Student: The target is an SH3b domain-containing protein from Alphaproteobacteria.

Target sequence: MTACPFNPRPILLALALLAFSILGADSSETAGSGLPVPRFVSLADDRVNARAGPGFRFPINWVYLRKGFPVEVVDEFGPWRRIRDIDGVAAWIHLSMLSGKRTVIITTNNPETTPTTLRRAPNKQSAPIASVEIGAHGRLLECEDNWCRIELTPYRGWLPKNVLWGVYENEQVD

Starting binder sequence: MKEPKNGIDKNAELLSFEEDENGILYLYFLYPDGDIVVHPYKYTEEDTKEDRKGIKKRSKKGKKNKYI

Computed backbone of the complex, before any changes:
Amino acid sequence: MTACPFNPRPILLALALLAFSILGADSSETAGSGLPVPRFVSLADDRVNARAGPGFRFPINWVYLRKGFPVEVVDEFGPWRRIRDIDGVAAWIHLSMLSGKRTVIITTNNPETTPTTLRRAPNKQSAPIASVEIGAHGRLLECEDNWCRIELTPYRGWLPKNVLWGVYENEQVD
Amino acid sequence: MKEPKNGIDKNAELLSFEEDENGILYLYFLYPDGDIVVHPYKYTEEDTKEDRKGIKKRSKKGKKNKYI
Repeated sequence: MTACPFNPRPILLALALLAFSILGADSSETAGSGLPVPRFVSLADDRVNARAGPGFRFPINWVYLRKGFPVEVVDEFGPWRRIRDIDGVAAWIHLSMLSGKRTVIITTNNPETTPTTLRRAPNKQSAPIASVEIGAHGRLLECEDNWCRIELTPYRGWLPKNVLWGVYENEQVD
Repeated sequence: MKEPKNGIDKNAELLSFEEDENGILYLYFLYPDGDIVVHPYKYTEEDTKEDRKGIKKRSKKGKKNKYI
């Protein structure tokens, strides 16, 4: 016994296809891995080739020398990731040389204000733990509002997001 | 820190490339001043040494990083 062959929705399917076509024409951004673009990752090794294009056939522009250095993935092609670093340099790295471990670089929003103070709680009134230098990098542990908790071994403490490179302004990290 | 290799300007953007019959890549870079500069390059196996090391490490540990 076969069900009724006529589907009363063929008009709705046609309208949905037209609406989808219009929406699709306005924007289409899909990461090949299914992961968000952009996103922060880190270098998995202390010598990482960064290339002009997505493949071994492309020349190496840079060799990164700092394991755990944060980079921002801004494009993907197969196993290749286009990254942007803190200096604004963009290049391609094979995903096997990247890590999902989150790190940040200590920077300054005012070059005249150094050192930066690592704090016990996510507020300016909390006790200082240590002074940290611009350019140091550490593990990103968590974020709360405009503060993130960072591990700069042996210290752990809070810094404002506005002195960190490697985390988005509205990003929640647990 | 990073060190430069192959003399490519950090501010140049790769627009396109083409490969000739001899395996030479011609890379078309856009510079900040608007100029397009062609950079010839020939691939060598030595240039893949570090990438292969990373592939080996990942193969031995399995694929555990879901954010890369």

Tutor: All the structures and binding effects we discuss are computed, not measured in a laboratory.

Student: How is binding affected by Lys66Leu in the binder?

Tutor: It isn't, really, according to the prediction. A positively charged loop residue becomes hydrophobic, but neither version has a reliable placement on the target, so there are no contacts to compare. The starting design remains the reference, the best so far, on which each candidate is built and against which it is judged.

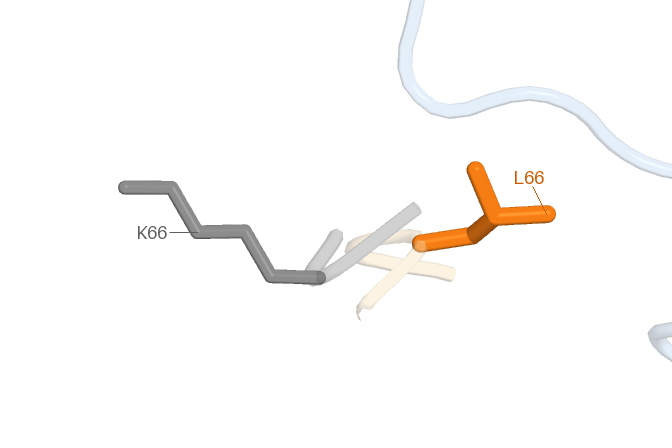
Lys66Leu, with the old side chain gray and the new one orange; target residues, blue in close-ups, are too distant to appear here. These views use one predicted model apiece and draw its polar contacts as dashes; a bond that most other predictions lack is treated as absent in the text.

Student: What happens to affinity when Asp51Leu is introduced?

Tutor: Predicted affinity falls. The binder's helix trades a carboxylate for a hydrophobic side chain of similar size. The charge may matter, but without a dependable pose that is only an inference.

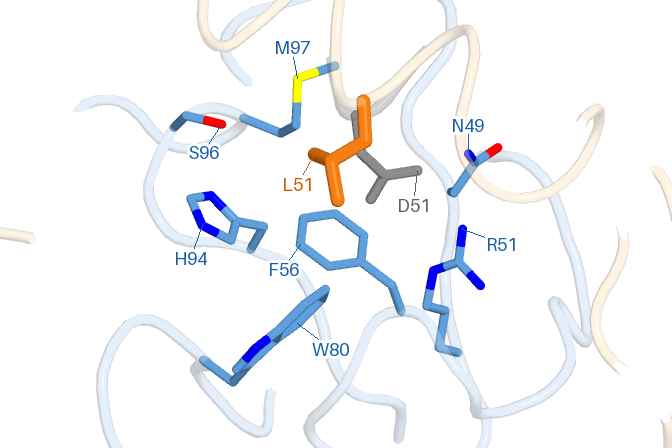
Asp51Leu, with target residues including Asn49, Arg51, Phe56 and His94.

Student: Is the Phe17Met candidate worth synthesizing if my goal is tighter binding?

Tutor: Probably not; modelled binding looks unchanged. An aromatic ring in the binder's second strand gives way to a flexible chain that is still hydrophobic, and the docking stays uncertain.

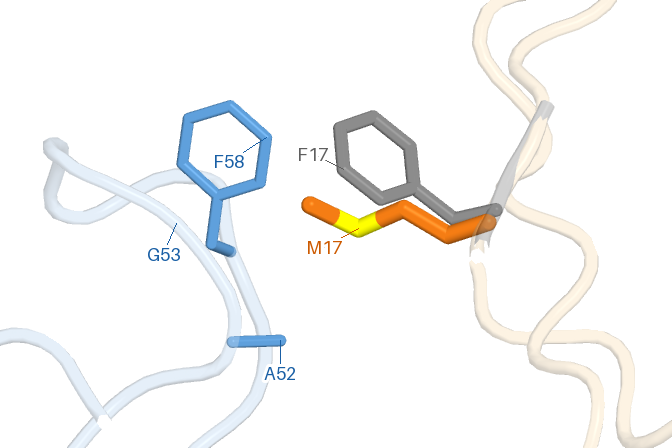
Phe17Met, with the old binder overlaid on the new pose beside target Ala52, Gly53 and Phe58.

Student: Quick sanity check on Glu50Val: gain, loss, or wash?

Tutor: A predicted loss. Valine removes a negative charge, and its branched shape suits a helix poorly. Either could contribute, though there are no trustworthy contacts to distinguish them.

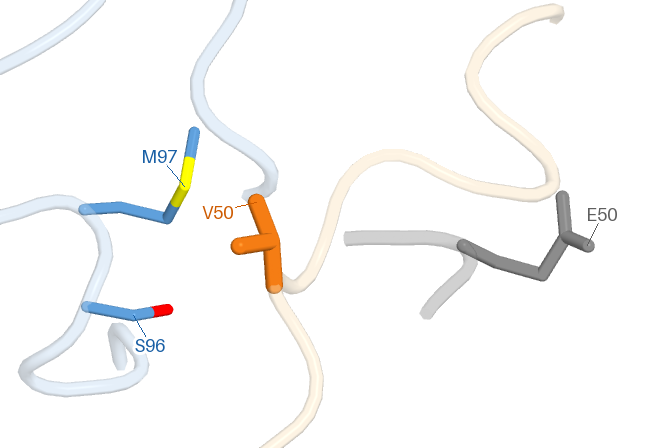
Glu50Val in overlay, near target Ser96 and Met97.

Student: I'd welcome your opinion on whether Tyr67Ile pushes affinity up or down.

Tutor: Neither direction, the prediction suggests. This loop position near the binder's end loses its ring and hydroxyl, and the binder still has no well-defined place on the target.

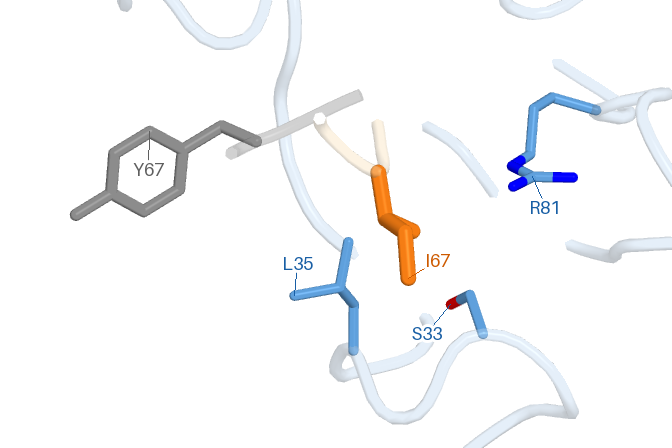
Tyr67Ile in overlay, near target Ser33, Leu35 and Arg81.

Student: How is binding affected by Tyr43Leu + Thr48Asp + Asp51Trp?

Tutor: Negatively, in the model. A binder loop loses an aromatic ring, while the helix gains an acid at position 48 and swaps one for a bulky ring at 51. With the pose unresolved and the edits combined, none can be singled out.

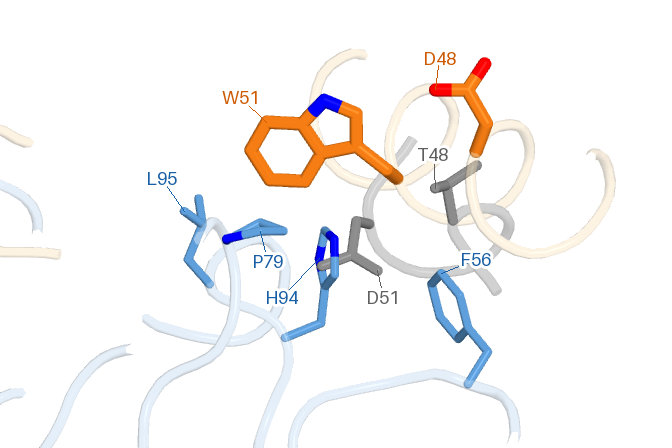
Asp51Trp and Thr48Asp in overlay, with target Phe56, Pro79, His94 and Leu95.

Student: What happens to affinity with Pro4Gly + Leu25Asp + Asp51Ile?

Tutor: Computed affinity falls. Glycine adds flexibility to the binder's first strand, and aspartate puts a charge in its third. Losing the acid at 51 again accompanies a setback, which is suggestive, but no reliable contacts explain it.

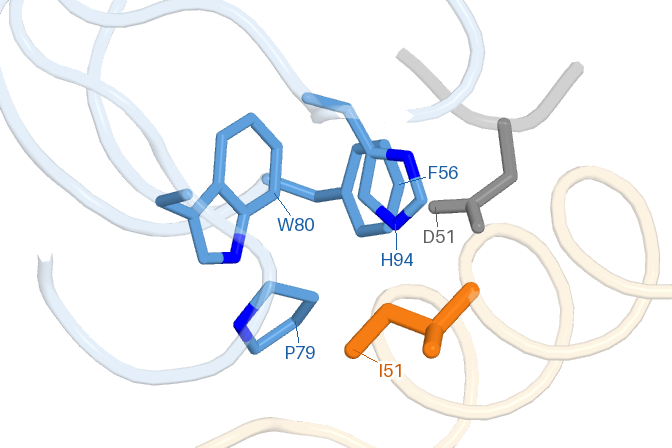
Asp51Ile in overlay, with target Phe56, Pro79, Trp80 and His94.

Student: Is Glu13Tyr worth making for tighter binding?

Tutor: Probably not; predicted binding is about the same. Replacing an acid with an aromatic residue in the binder's second strand leaves its placement as doubtful as before.

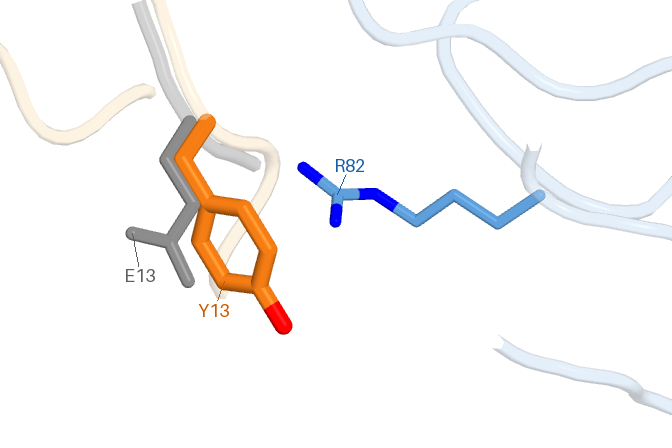
Glu13Tyr in overlay, near target Arg82.

Student: Lys5Ser + Asn6Met + Leu14Tyr: gain, loss, or wash?

Tutor: A computed loss. One binder loop gives up a charge and an amide, and the second strand takes on a larger side chain. Neither design docks convincingly, so the cause is unclear. The starting design is still the reference.

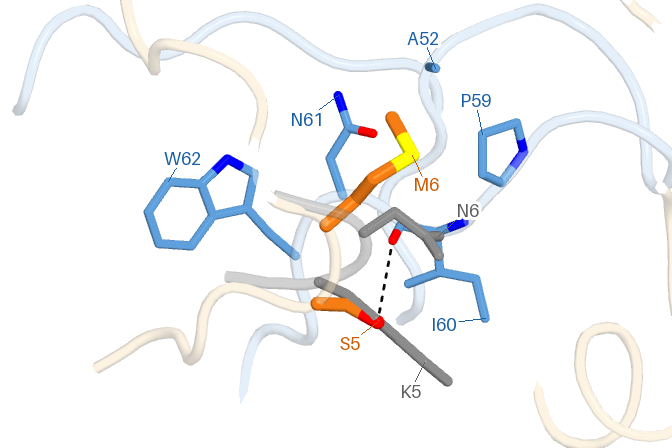
Lys5Ser and Asn6Met in overlay, with target residues including Ile60, Asn61 and Trp62.

Student: Would you say Lys2Met pushes affinity up or down?

Tutor: Up, by prediction. The binder now adopts a credible pose, with Met2 in its first strand resting against target Trp62 and Tyr64. A flexible hydrophobic chain plausibly suits those rings, though there is no sound earlier pose to show what lysine does. This candidate becomes the reference.

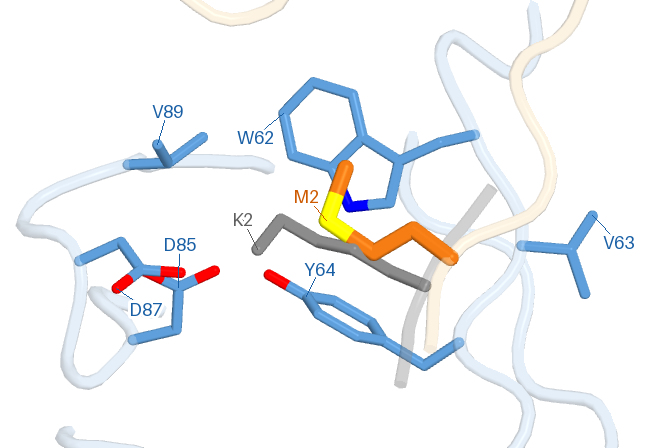
Lys2Met, with target residues including Trp62, Tyr64, Asp85 and Asp87.

Student: How does Tyr41Arg affect binding?

Tutor: Negatively, and by a large predicted margin. Tyr41, in the binder's fourth strand, lies against target Phe58 and Pro59; with arginine, the binder no longer has a dependable pose. That hydrophobic patch probably favors a ring over a charged chain. We keep tyrosine.

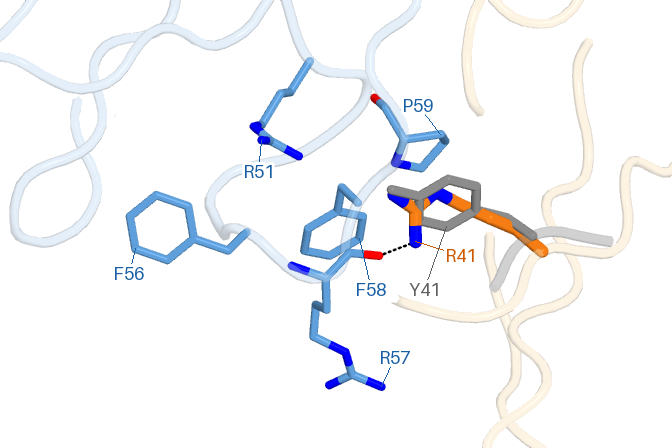
Tyr41Arg, with target residues including Arg57, Phe58 and Pro59.

Student: What happens to affinity when Asp51Glu is introduced?

Tutor: Predicted affinity rises sharply. Binder Asp51 already hydrogen-bonds to target Asn49, touches Phe56 and forms a salt bridge with the target's Arg51. Glutamate keeps all of these, adding contact with His94 and a backbone hydrogen bond with Ser96. Next door, binder Glu50 gains a salt bridge to target Arg47 and contact with Asn49.

The extra methylene seems to give a better reach while preserving the charge, which may also explain why leucine fares poorly here. Glu51 joins Met2 in the reference.

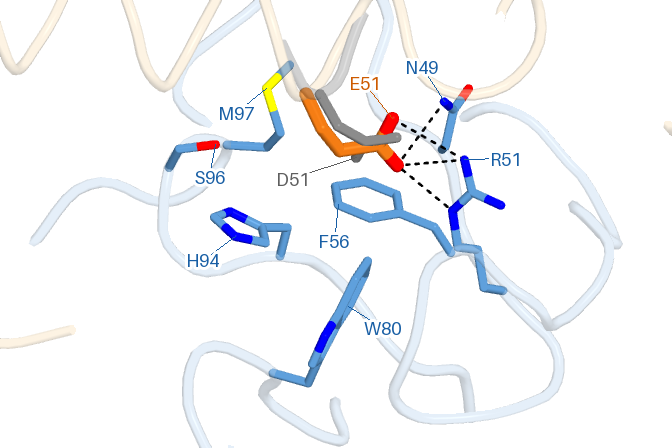
Asp51Glu, with target residues including Asn49, Arg51, His94 and Ser96.

Student: Would Glu3Ile be worth synthesizing for a tighter binder?

Tutor: Probably not; computed binding holds steady. Binder position 3 loses its salt bridge to target Arg47 but keeps its backbone pairing with Val63 and its contact with Leu65. The strand pairing may matter more than the charge, or isoleucine's liking for strands may compensate. The reference keeps Glu3.

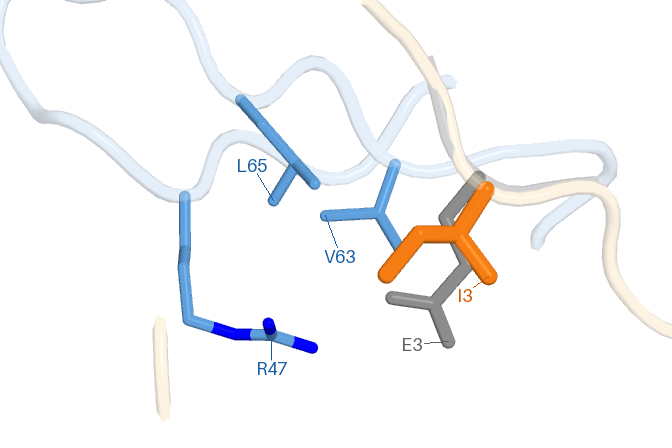
Glu3Ile in overlay, with target Arg47, Val63 and Leu65.

Student: A quick check on Lys10Leu: gain, loss, or wash?

Tutor: A loss, as modelled. Both side chains reach from a binder loop to target Trp62 and Val89, so the contacts don't explain the difference. Hydrophobic neighbors are no guarantee that leucine will improve on lysine, whose long stem can also pack.

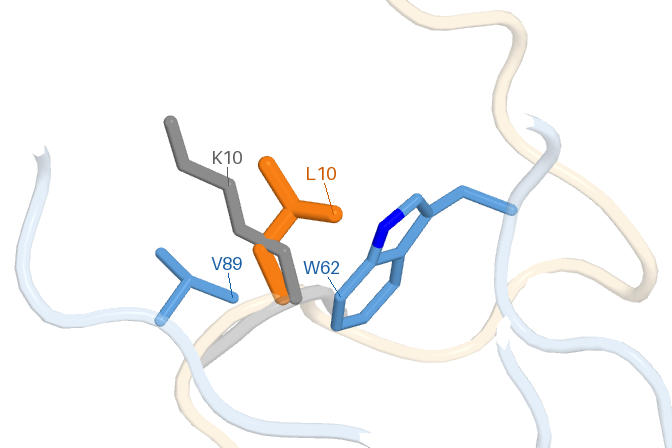
Lys10Leu, beside target Trp62 and Val89.

Student: In your opinion, does Leu14Lys + Glu50Ala + Ile55Met move affinity up or down?

Tutor: Far down, in the prediction, and the pose becomes unreliable. In the reference, binder Leu14 touches target Phe58, binder Glu50 pairs with target Arg47, and binder Ile55 leans on target His94. The edits put a charge at a hydrophobic contact, remove a salt bridge and reshape a packing residue. Any of these could hurt, and none is carried forward.

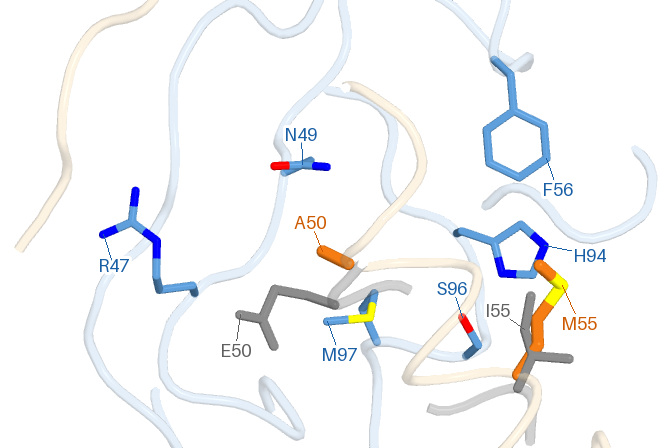
Glu50Ala and Ile55Met, with target residues including Arg47, Asn49 and His94.

Student: How is binding affected by Met2Lys + Lys10Met + Ile68Met?

Tutor: Positively, the model says. Binder Lys2 keeps the contacts with target Trp62 and Tyr64, and adds Val89 and salt bridges to Asp85 and Asp87. Binder Met10 retains target Trp62 but loses Val89. At the binder's tail, Met68 still touches target Leu98 and Ser99 and keeps a backbone hydrogen bond with Arg39, while losing the one with Arg81 and the contacts with Val41 and Leu95.

The new salt bridges are a tempting explanation, but the edits come together, and methionine outranks lysine at position 2 in the starting background. The preference there may depend on context, or the other edits may supply the gain. All three enter the reference.

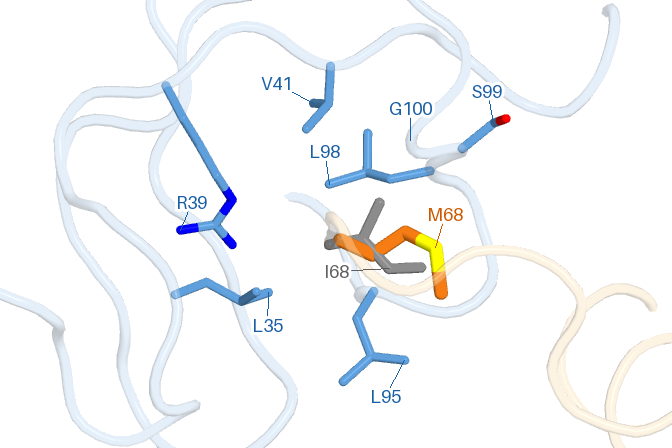
Ile68Met, with target residues including Arg39, Val41, Leu98 and Ser99.

Student: What happens to affinity with Glu51Asp in this reference?

Tutor: It is predicted to fall. The shorter acid keeps its interactions with target Asn49, Arg51 and Phe56 but no longer reaches His94. Binder Glu50 also loses its hold on target Arg47 and Asn49. A new backbone hydrogen bond between binder Ile55 and target Ser96 apparently fails to compensate. Length again seems to matter, and Glu51 stays.

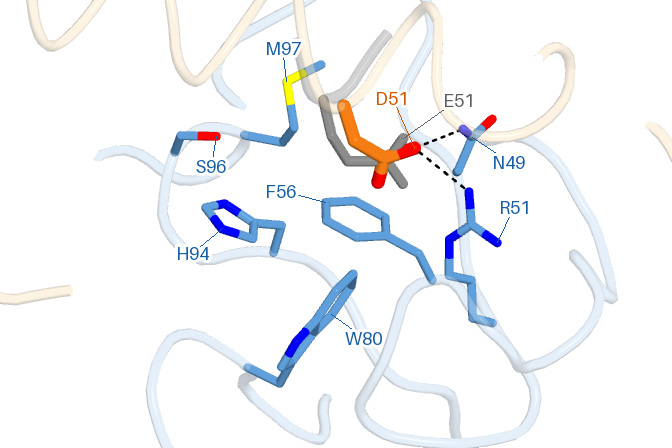
Glu51Asp, with target residues including Asn49, Arg51, Phe56 and His94.

Student: Is Glu3Lys + Leu14Phe + Leu27Phe worth synthesizing for tighter binding?

Tutor: No, it is expected to bind worse. Binder Lys3 keeps the backbone pairing with target Val63 but loses the Arg47 salt bridge and the Leu65 contact. Both phenylalanines preserve the leucines' contacts around target Phe58, and Phe14 adds Ala52.

Nearby, binder Phe17 gains contact with target Arg57, but binder Glu19 loses its salt bridge to that arginine and binder Leu25 leaves Phe58. The charge reversal or crowding by the larger rings could be responsible. The reference stands.

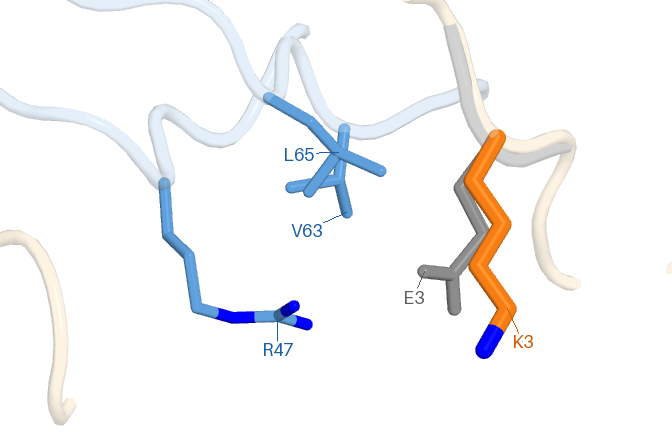
Glu3Lys, with target Arg47, Val63 and Leu65.

Student: Which design comes out best overall?

Tutor: The one carrying Lys10Met + Asp51Glu + Ile68Met relative to the start, with position 2 back at lysine. It ranks far above the starting design and has a confidently predicted interface.

Its sequence: MKEPKNGIDMNAELLSFEEDENGILYLYFLYPDGDIVVHPYKYTEEDTKEERKGIKKRSKKGKKNKYM

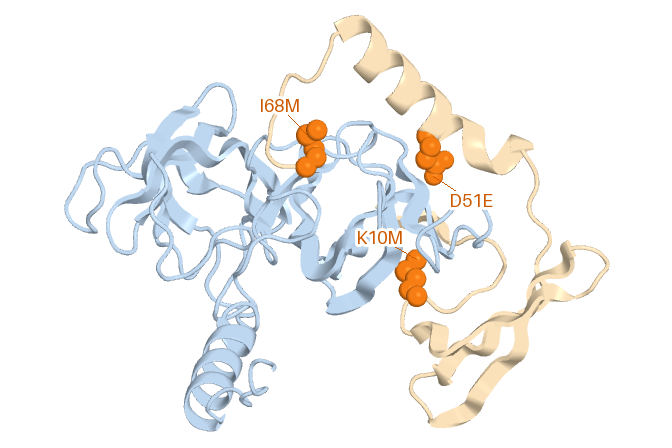
The whole final complex, with the target pale blue, the binder pale orange and the side chains that differ from the start as orange spheres.

Student: So what does this target want from a binder?

Tutor: The predictions most clearly favor glutamate at binder position 51, where it pairs with the target's Arg51, hydrogen-bonds to Asn49 and reaches Phe56 and His94. Aspartate does worse in two backgrounds, and leucine does worse than aspartate. In the same helix, binder Glu50 and Ile55 meet target Arg47 and His94 respectively.

They also favor a hydrophobic surface around target Phe58 and Pro59, formed by binder Tyr41 with Leu14, Phe17, Leu25 and Leu27. The case for the aromatic ring at 41 is the strongest of these.

The binder's first residues pair backbone to backbone with target Asn61, Val63 and Leu65, and position 3 accepts glutamate or isoleucine. Position 2 suits a long chain lying across target Trp62 and Tyr64, with lysine also reaching Asp85 and Asp87. Binder Met10 and Met68 belong to the best design, but their separate contributions are unknown.

The predictions argue against removing the acids at binder positions 50 and 51, placing arginine at 41, or placing leucine at 10. More tentatively, since the evidence comes from combined edits, they disfavor adding charge or bulk to the binder leucines around target Phe58.